# Shaping a minibinder for a hemerythrin-like protein

The target is a hemerythrin-like domain-containing protein from Rhodospirillales, possibly a single domain of it. The binding site is mostly helical and mixes nonpolar patches with charged and polar side chains.

Target sequence: MFTISSKIGQLLHQDHVQAIALLQKLEQFLIAQTSKRPPDVANDAVKALLKDVAYIIDDEITRHFGFEEGHLFPALAEAGETGMTTFLAHEHGMIRPVAQELGALARTAMQEGFTPDSWKQFHSLGLEMVEREIFHIQKEEMGLLSAISALLDPMTDAELAMKFSES

The starting binder has 64 residues and forms two helices joined by a loop: MEVEELEKFFEKFEKDKEKMLRRARRRAKETGDLEQVPIRAQNLKEFREFMLELIEILKKKEKQ

Structure prediction before any mutation:
Amino acid sequence: MFTISSKIGQLLHQDHVQAIALLQKLEQFLIAQTSKRPPDVANDAVKALLKDVAYIIDDEITRHFGFEEGHLFPALAEAGETGMTTFLAHEHGMIRPVAQELGALARTAMQEGFTPDSWKQFHSLGLEMVEREIFHIQKEEMGLLSAISALLDPMTDAELAMKFSES
Amino acid sequence: MEVEELEKFFEKFEKDKEKMLRRARRRAKETGDLEQVPIRAQNLKEFREFMLELIEILKKKEKQ
């Protein structure tokens, strides 16, 4: 259990908690299904999950990663931390296209349902998304939030928290 | 994070790693999506390496 003393660290942690909850819900849905048999998109639970994937996951990735790359990582680089943030930014580049394609598949499925091929693709990308993002979030929780607390002064922390809240 | 907390988490991770791989293999068989296994294996390897590097960094800072 880790203590988060910074304002920006607490806000990032809130995003991570919400993202993990959604990713776990997606994971449970996918492991309950075979990749061969599409679910019925008329089912209310399936519709709700597809909406979350179509609009929340992609937006969260774009907003969260964009803030980190545009504001947080540069601030940490000025404070002397470059190795971890370079590694995390590289992972963003691997995760972002998976999230975008998964969102596009979800949006199409909400309107037209799944074909066997689109379901197989969604199932595979969905499990990949869950796997990559959960492990990525854990690295941020362990290393990035600690670096924020250790390296960023209170003025920088407050400025970053304000920018994150506007994003 | 204190280095002792991270080391404790790392020890638990090492203990749980085989279980996580077995779980991925079981789920791949049940779902028909075999790509879960190599993705999990690579992620576990990279996460292990990340934690070891972070532990090394934190131990150096405690000595300074």

Every structure and outcome here is computed, and nothing has been measured. Each variant is compared with the baseline, the best design so far. Substituted positions always belong to the binder, and the residues they contact belong to the target.

## R to L at position 27, F to M at position 47

In the binder's first helix, R27 forms a salt bridge with target E27 and touches I31. In its second, F47 rests against F135, Q138, K139 and M142. What follows from giving up a charge and a ring?

The pair is predicted to improve binding, and this variant becomes the baseline. The binder shifts, L27 only grazes H123 and L127, and M47 keeps the ring's partners. Flexible methionine may fit that patch more comfortably, though neither substitution is tested alone.

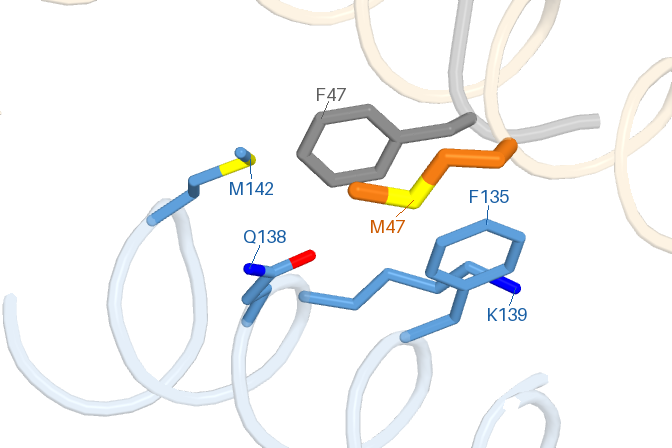
F to M at position 47 beside target F135, Q138, K139 and M142, with the old side chain gray, the new one orange and target residues blue. These views use one predicted model apiece and draw its polar contacts as dashes; only those that persist from model to model count as bonds in the text.

## L to V at position 44, F to H at position 50

Both lie in the second helix, L44 against target F135 and F50 against F87, K139 and M142. How do a shorter side chain and a more polar ring fare?

They are predicted to impair binding severely, and no reliable bound arrangement emerges. Valine may reach F135 poorly, while histidine offers F87 a less hydrophobic partner.

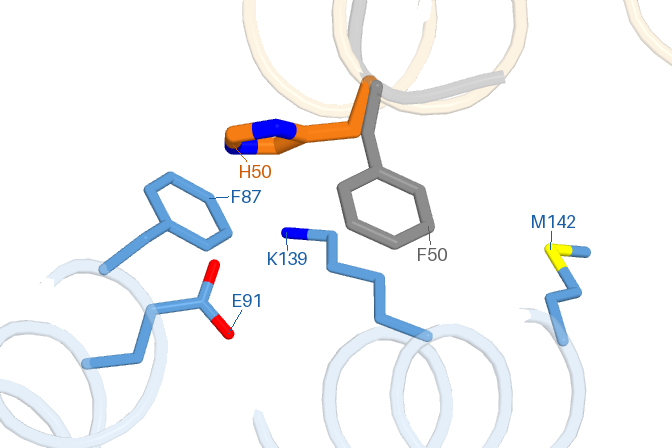
F to H at position 50, overlaid on the baseline pose, near target F87, E91, K139 and M142.

## M to L at position 1, F to L at position 13, L to K at position 27

The binder's terminal M1 touches target M142, and its backbone hydrogen-bonds to S146. F13 meets F135, and L27 skims H123 and L127. What happens with two new leucines and a positive charge back at 27?

Predicted binding falls sharply. In a shifted pose, K27 restores the salt bridge to target E27, but L13 leaves F135 and L1 loses the bond to S146. The regained charge pair apparently cannot offset the other changes.

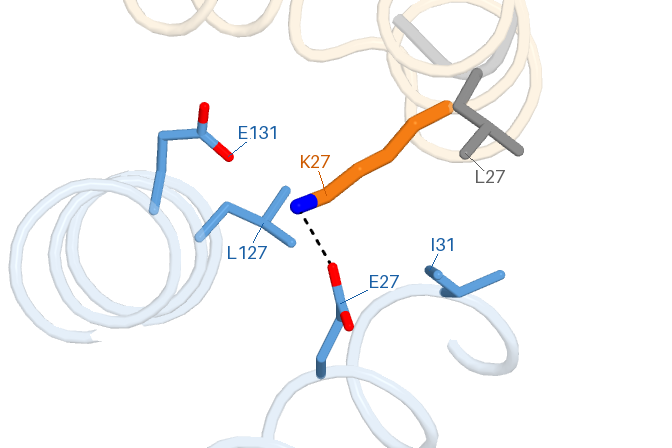
L to K at position 27, with the old binder overlaid on the new pose, near target E27, I31, L127 and E131.

## R to I at position 23, M to W at position 47, M to I at position 51

R23, in the first helix, touches target I31. M47 occupies the patch around F135 and M142, and M51 also meets M142. How does the site receive a large ring and two branched side chains?

The set is predicted to impair binding greatly. The pose shifts, with W47 reaching toward M84, F87 and L88, I23 meeting E131, and I51 scarcely touching M142. Tryptophan may be too bulky for methionine's place.

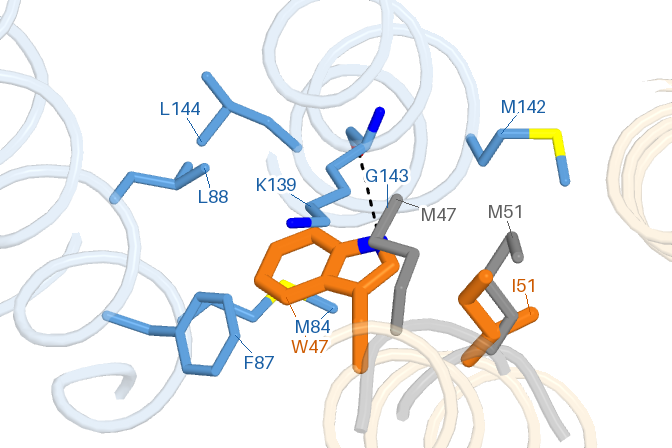
M to W at position 47 and M to I at position 51, with the old binder overlaid on the new pose, near target M84, F87, K139 and M142.

## Q to S at position 36, I to L at position 39, F to A at position 50

Along the second helix, Q36 hydrogen-bonds to target E128, I39 leans on E128, and F50 covers F87, K139 and M142. What does trimming two of these and reshaping the third do?

Modelled binding is far weaker, with no dependable placement of the binder. Losing the ring at 50 plausibly leaves a hydrophobic gap, although the other substitutions may contribute.

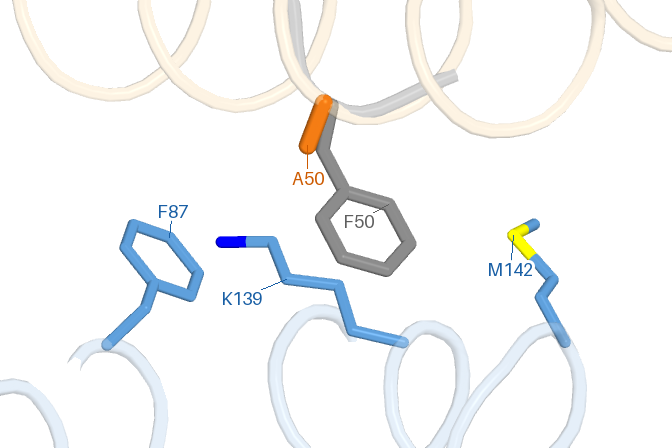
F to A at position 50, overlaid on the baseline pose, near target F87, K139 and M142.

## L to F at position 27, E to I at position 46, F to L at position 50

L27 has little contact, E46 sits near the similarly charged target E91, and F50 lies against F87, K139 and M142. What comes of making all three nonpolar in these ways?

This combination is predicted to impair binding heavily. The binder adopts a different pose, with F27 on E128 and E131, I46 on F87, and L50 on E81 and M84. Hydrophobicity alone may not replace the shape of F50.

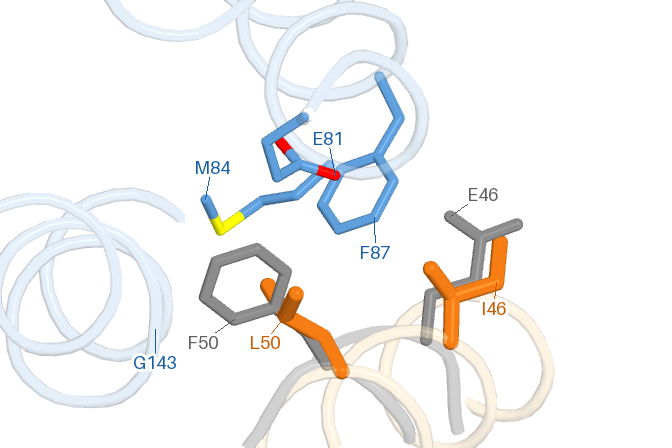
F to L at position 50 and E to I at position 46, with the old binder overlaid on the new pose, near target E81, M84, F87 and G143.

## D to E at position 33, N to Q at position 43, K to R at position 61

D33, in the connecting loop, hydrogen-bonds to target S124. In the second helix, N43 bonds to E131 and R132, while K61 has no lasting partner. Does extra reach with similar chemistry matter?

Together these are predicted to improve binding, and all three enter the baseline. With a shift in pose, E33 hydrogen-bonds to H123 and S124 and touches L127. Q43 trades hydrogen bonds for packing against E131 and F135, and R61 bonds to S146 while touching A150. Longer side chains may secure both ends of the interface, but their individual shares are unknown.

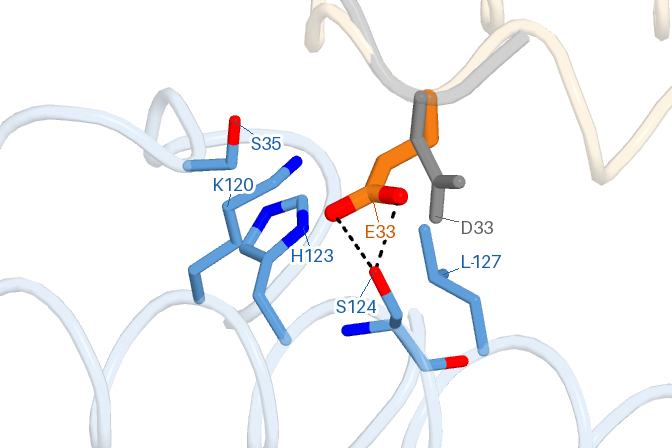
D to E at position 33, with the old binder overlaid on the new pose, near target S35, H123, S124 and L127.

## E to A at position 11, Q to M at position 36, E to L at position 53

E11 and E53, on separate helices, make no persistent contact. Q36 now bonds to the backbone of target S124 and touches L127. What if all three become nonpolar?

Predicted binding is essentially unchanged, so the baseline stays. A11 remains free, M36 meets L127 and E131, and L53 reaches F87. The added packing may merely balance losses such as the hydrogen bond at 36.

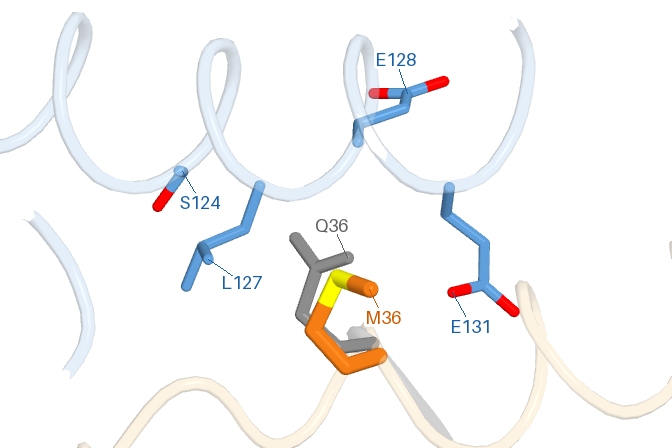
Q to M at position 36 near target S124, L127, E128 and E131.

## M to R at position 1, L to F at position 27, E to D at position 30

M1 touches target F2 and M142. Near the end of the first helix, L27 now rests on I31 and E30 brushes T34. How sensitive are these edges?

The prediction barely moves, and the variant is set aside. R1 and D30 have no stable contacts, while F27 meets I31 and L127. Since phenylalanine is tolerated here, its earlier companions at 46 and 50 look more responsible for that variant's decline.

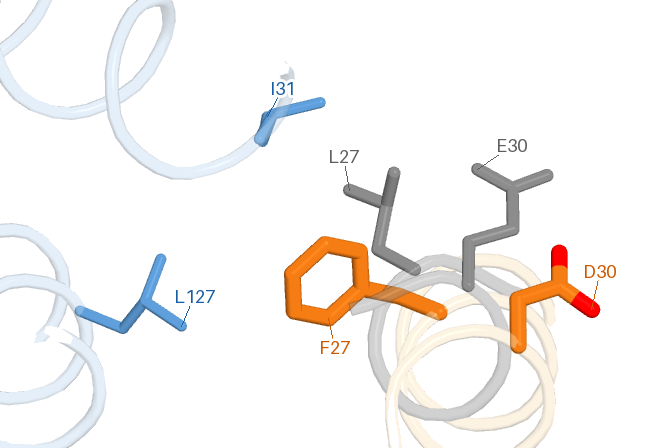
L to F at position 27 and E to D at position 30 near target I31 and L127.

## E to D at position 33, L to H at position 54, L to F at position 58

E33 bonds to target H123 and S124. Late in the second helix, L54 covers M142 and G143, and L58 grazes S146. What do a shorter acid and two rings bring?

They are predicted to impair binding. D33 keeps its bonds to H123 and the S124 backbone but loses the one to the S124 side chain, and H54 leaves M142. F58 settles against S146, perhaps displacing the binder's R61, whose bond there disappears.

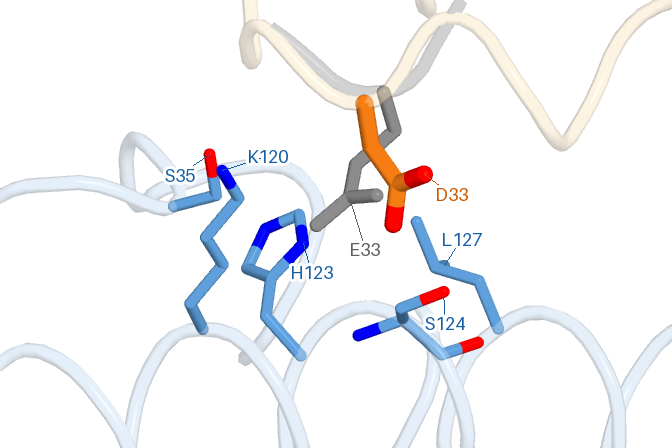
E to D at position 33 near target S35, H123, S124 and L127.

## K to A at position 45, E to L at position 53

Neither of these second-helix residues consistently touches the target. Does removing their charges make a difference?

Binding is predicted to stay about level, and the baseline is kept. A45 makes no contact, and L53 again finds F87. Extra packing at this edge seems to add little.

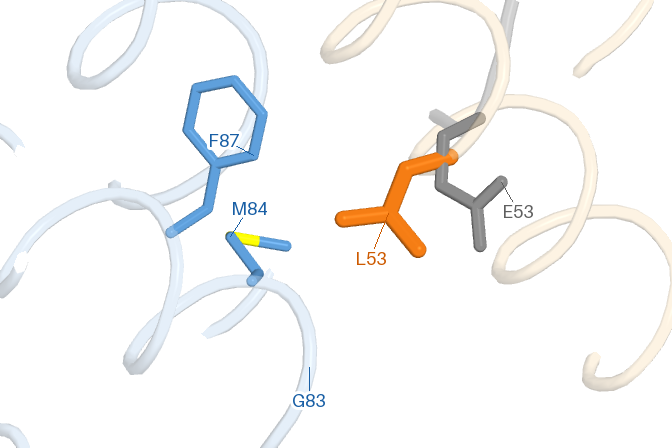
E to L at position 53 near target G83, M84 and F87.

## Q to K at position 36, M to T at position 47, I to H at position 57

Q36 meets target S124 and L127, M47 lies in the central patch, and I57 just reaches E81. How does a more polar second helix behave?

A steep loss of binding is predicted, without a trustworthy pose. Short, polar threonine probably cannot span the patch from F135 to M142, though it is not the only suspect.

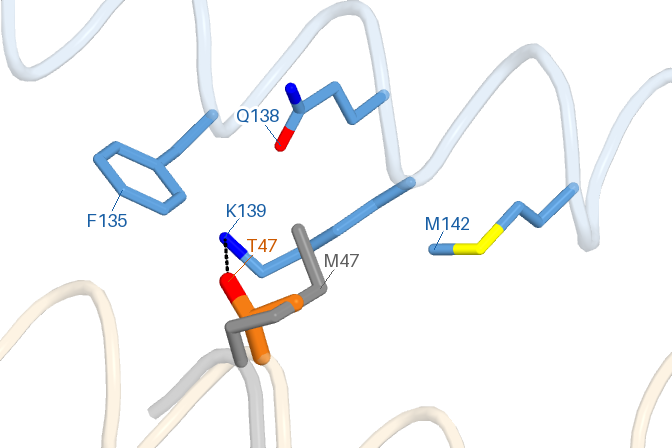
M to T at position 47 near target F135, Q138, K139 and M142.

## R to K at position 40, M to E at position 47, R to I at position 61

R40 forms a salt bridge with target E131 and lies against F135. M47 touches K139 among its neighbors, and R61 bonds to S146. What does rearranging the charges do?

The variant is predicted to impair binding drastically. In the shifted complex, E47 pairs with K139 but approaches negative E91 and leaves M142. K40 keeps the salt bridge without touching F135, and I61 moves to L151. Charge pairing seems a poor exchange for the lost packing.

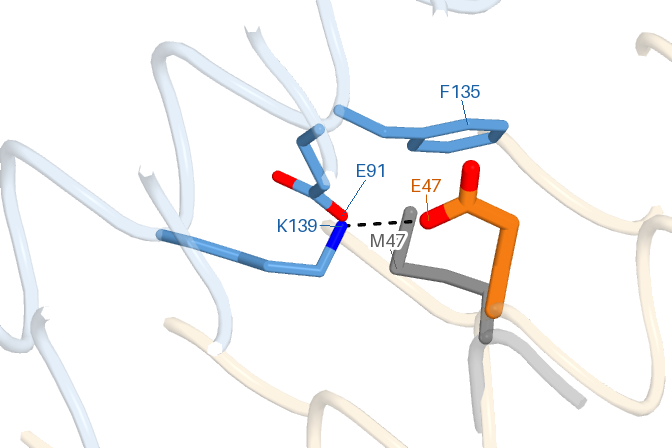
M to E at position 47, with the old binder overlaid on the new pose, near target E91, F135 and K139.

## E to Q at position 33, Q to E at position 43, M to Y at position 47

E33 holds the loop against target H123 and S124, while Q43 and M47 share F135. What if the acid and amide swap places and tyrosine enters?

Computed binding is much poorer, and the binder sits differently. Q33 loses contact, E43 lands near the like charge of E91, and Y47 turns toward M84, F87 and L88. As with tryptophan, a large ring may pull position 47 away from F135.

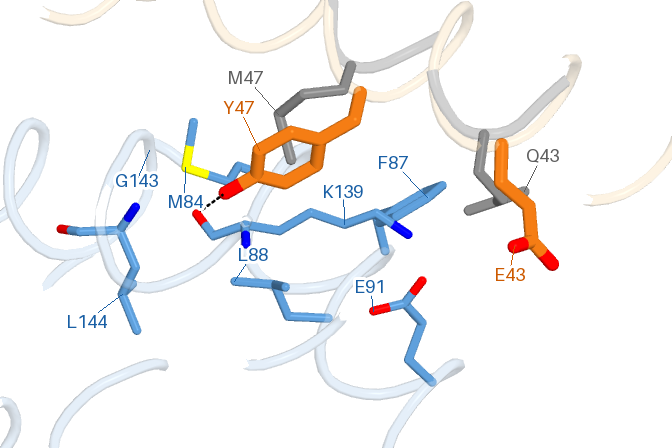
M to Y at position 47 and Q to E at position 43, with the old binder overlaid on the new pose, near target M84, F87, E91 and K139.

## L to M at position 6, E to K at position 46, F to R at position 50

L6, in the first helix, skims target M142. E46 is near E91, and F50 now contacts M84, F87 and K139. How do positive charges fare here?

These substitutions are predicted to impair binding profoundly, leaving no convincing pose. K46 could complement E91, but R50 would put charge on a hydrophobic patch beside positive K139.

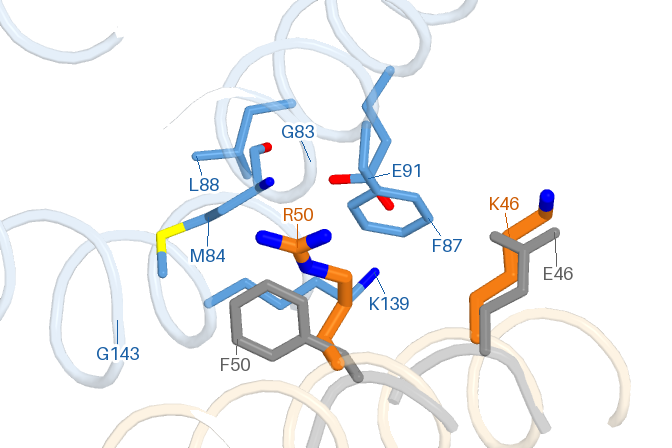
F to R at position 50 and E to K at position 46, overlaid on the baseline pose, near target M84, F87, E91 and K139.

## L to E at position 6, L to K at position 27, M to L at position 47

L6 grazes target M142, L27 touches I31, and M47 spans F135 to M142. What results from two new charges and a conservative central swap?

Predicted binding drops steeply, and the binder's placement becomes uncertain. Branched leucine may fit less well than methionine, or the charges may disturb nonpolar contacts. This variant cannot separate those explanations.

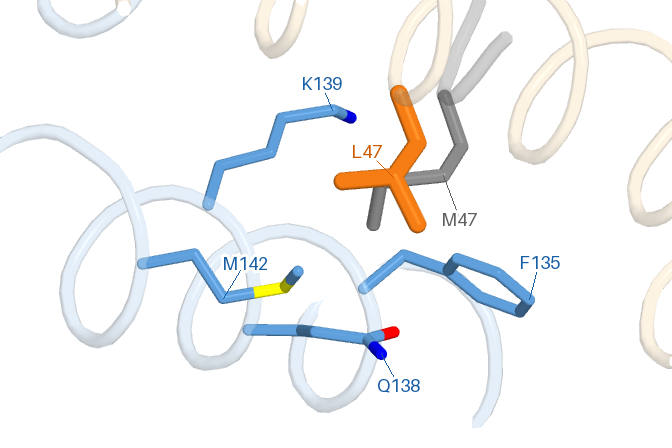
M to L at position 47 near target F135, Q138, K139 and M142.

## E to I at position 33, Q to F at position 42

E33 hydrogen-bonds to target H123 and S124, whereas Q42, in the second helix, has no regular partner. How do hydrophobic replacements perform?

The pair is predicted to impair binding severely, with no well-defined complex. Isoleucine cannot make glutamate's side-chain hydrogen bonds, which may release the loop, although F42 could also interfere.

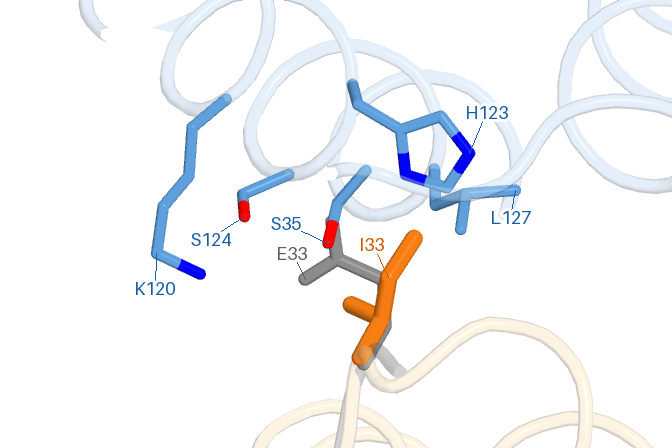
E to I at position 33, overlaid on the baseline pose, near target S35, H123, S124 and L127.

## E to K at position 7, Q to E at position 42

Neither E7, in the first helix, nor Q42 maintains a target contact. Do their charges matter?

No appreciable change in binding is predicted, so neither substitution is kept. K7 stays free, and E42 forms a salt bridge with target R132. An exposed charge pair may gain little over contact with water.

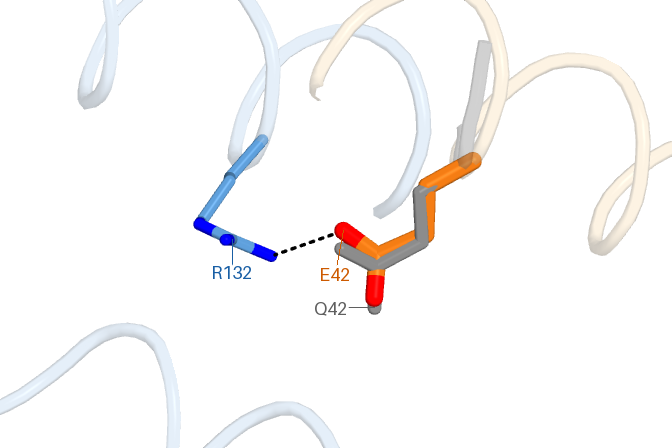
Q to E at position 42 near target R132.

## R to E at position 40, E to R at position 46

R40 pairs with target E131 and touches F135, while E46 remains close to E91. What does exchanging their charges do?

The exchange is predicted to impair binding greatly, and no credible pose remains. E40 would face negative E131, plausibly outweighing any attraction between R46 and E91.

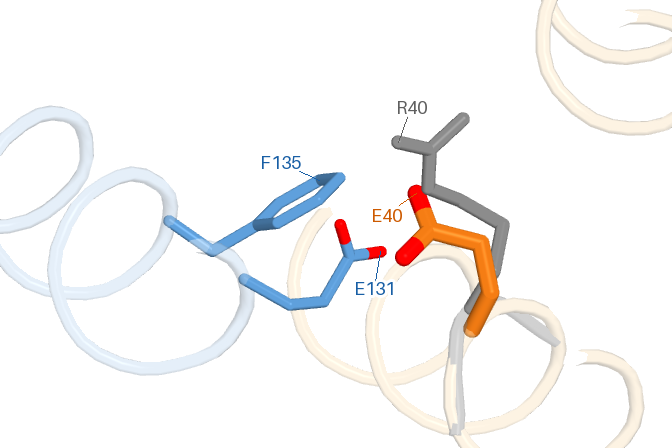
R to E at position 40, overlaid on the baseline pose, near target E131 and F135.

## The resulting design

The best design carries R to L at position 27, D to E at position 33, N to Q at position 43, F to M at position 47 and K to R at position 61. It has a confidently modelled interface and is predicted to bind far better than the start.

Final sequence: MEVEELEKFFEKFEKDKEKMLRRARRLAKETGELEQVPIRAQQLKEMREFMLELIEILKKREKQ

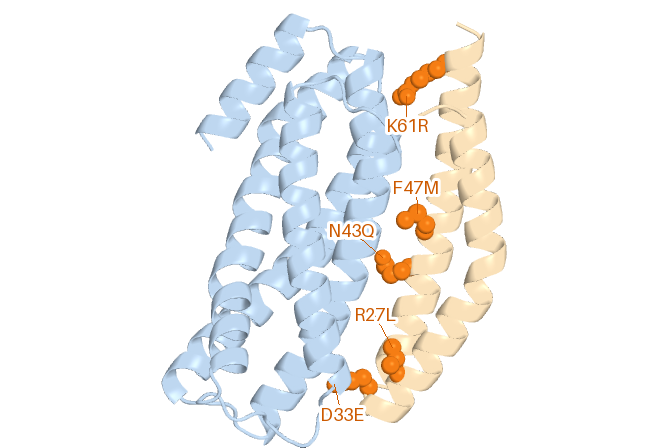
The whole final complex, with the target pale blue, the binder pale orange and side chains that differ from the start as orange spheres.

## What this target wants

Because substitutions come in groups, these preferences are inferences. The predictions favor a hydrophobic face on the binder's second helix, with flexible methionine at 47 between target F135 and M142, and phenylalanine at 50 against M84 and F87. The binder's L44, M51 and L54 complete that face.

Around it, they favor long polar side chains: glutamate at 33 for target H123 and S124, arginine at 40 for E131, glutamine at 43 against E131 and F135, and arginine at 61 for S146. Position 27 accepts leucine or phenylalanine beside target I31.

The predictions argue against replacing F50, putting oversized, branched or charged residues at 47, removing the acid at 33, or reversing the charge at 40. Added peripheral contacts from 42 or 53 bring no clear predicted gain, and no variant that removes the like-charge pairing at 46 comes out ahead.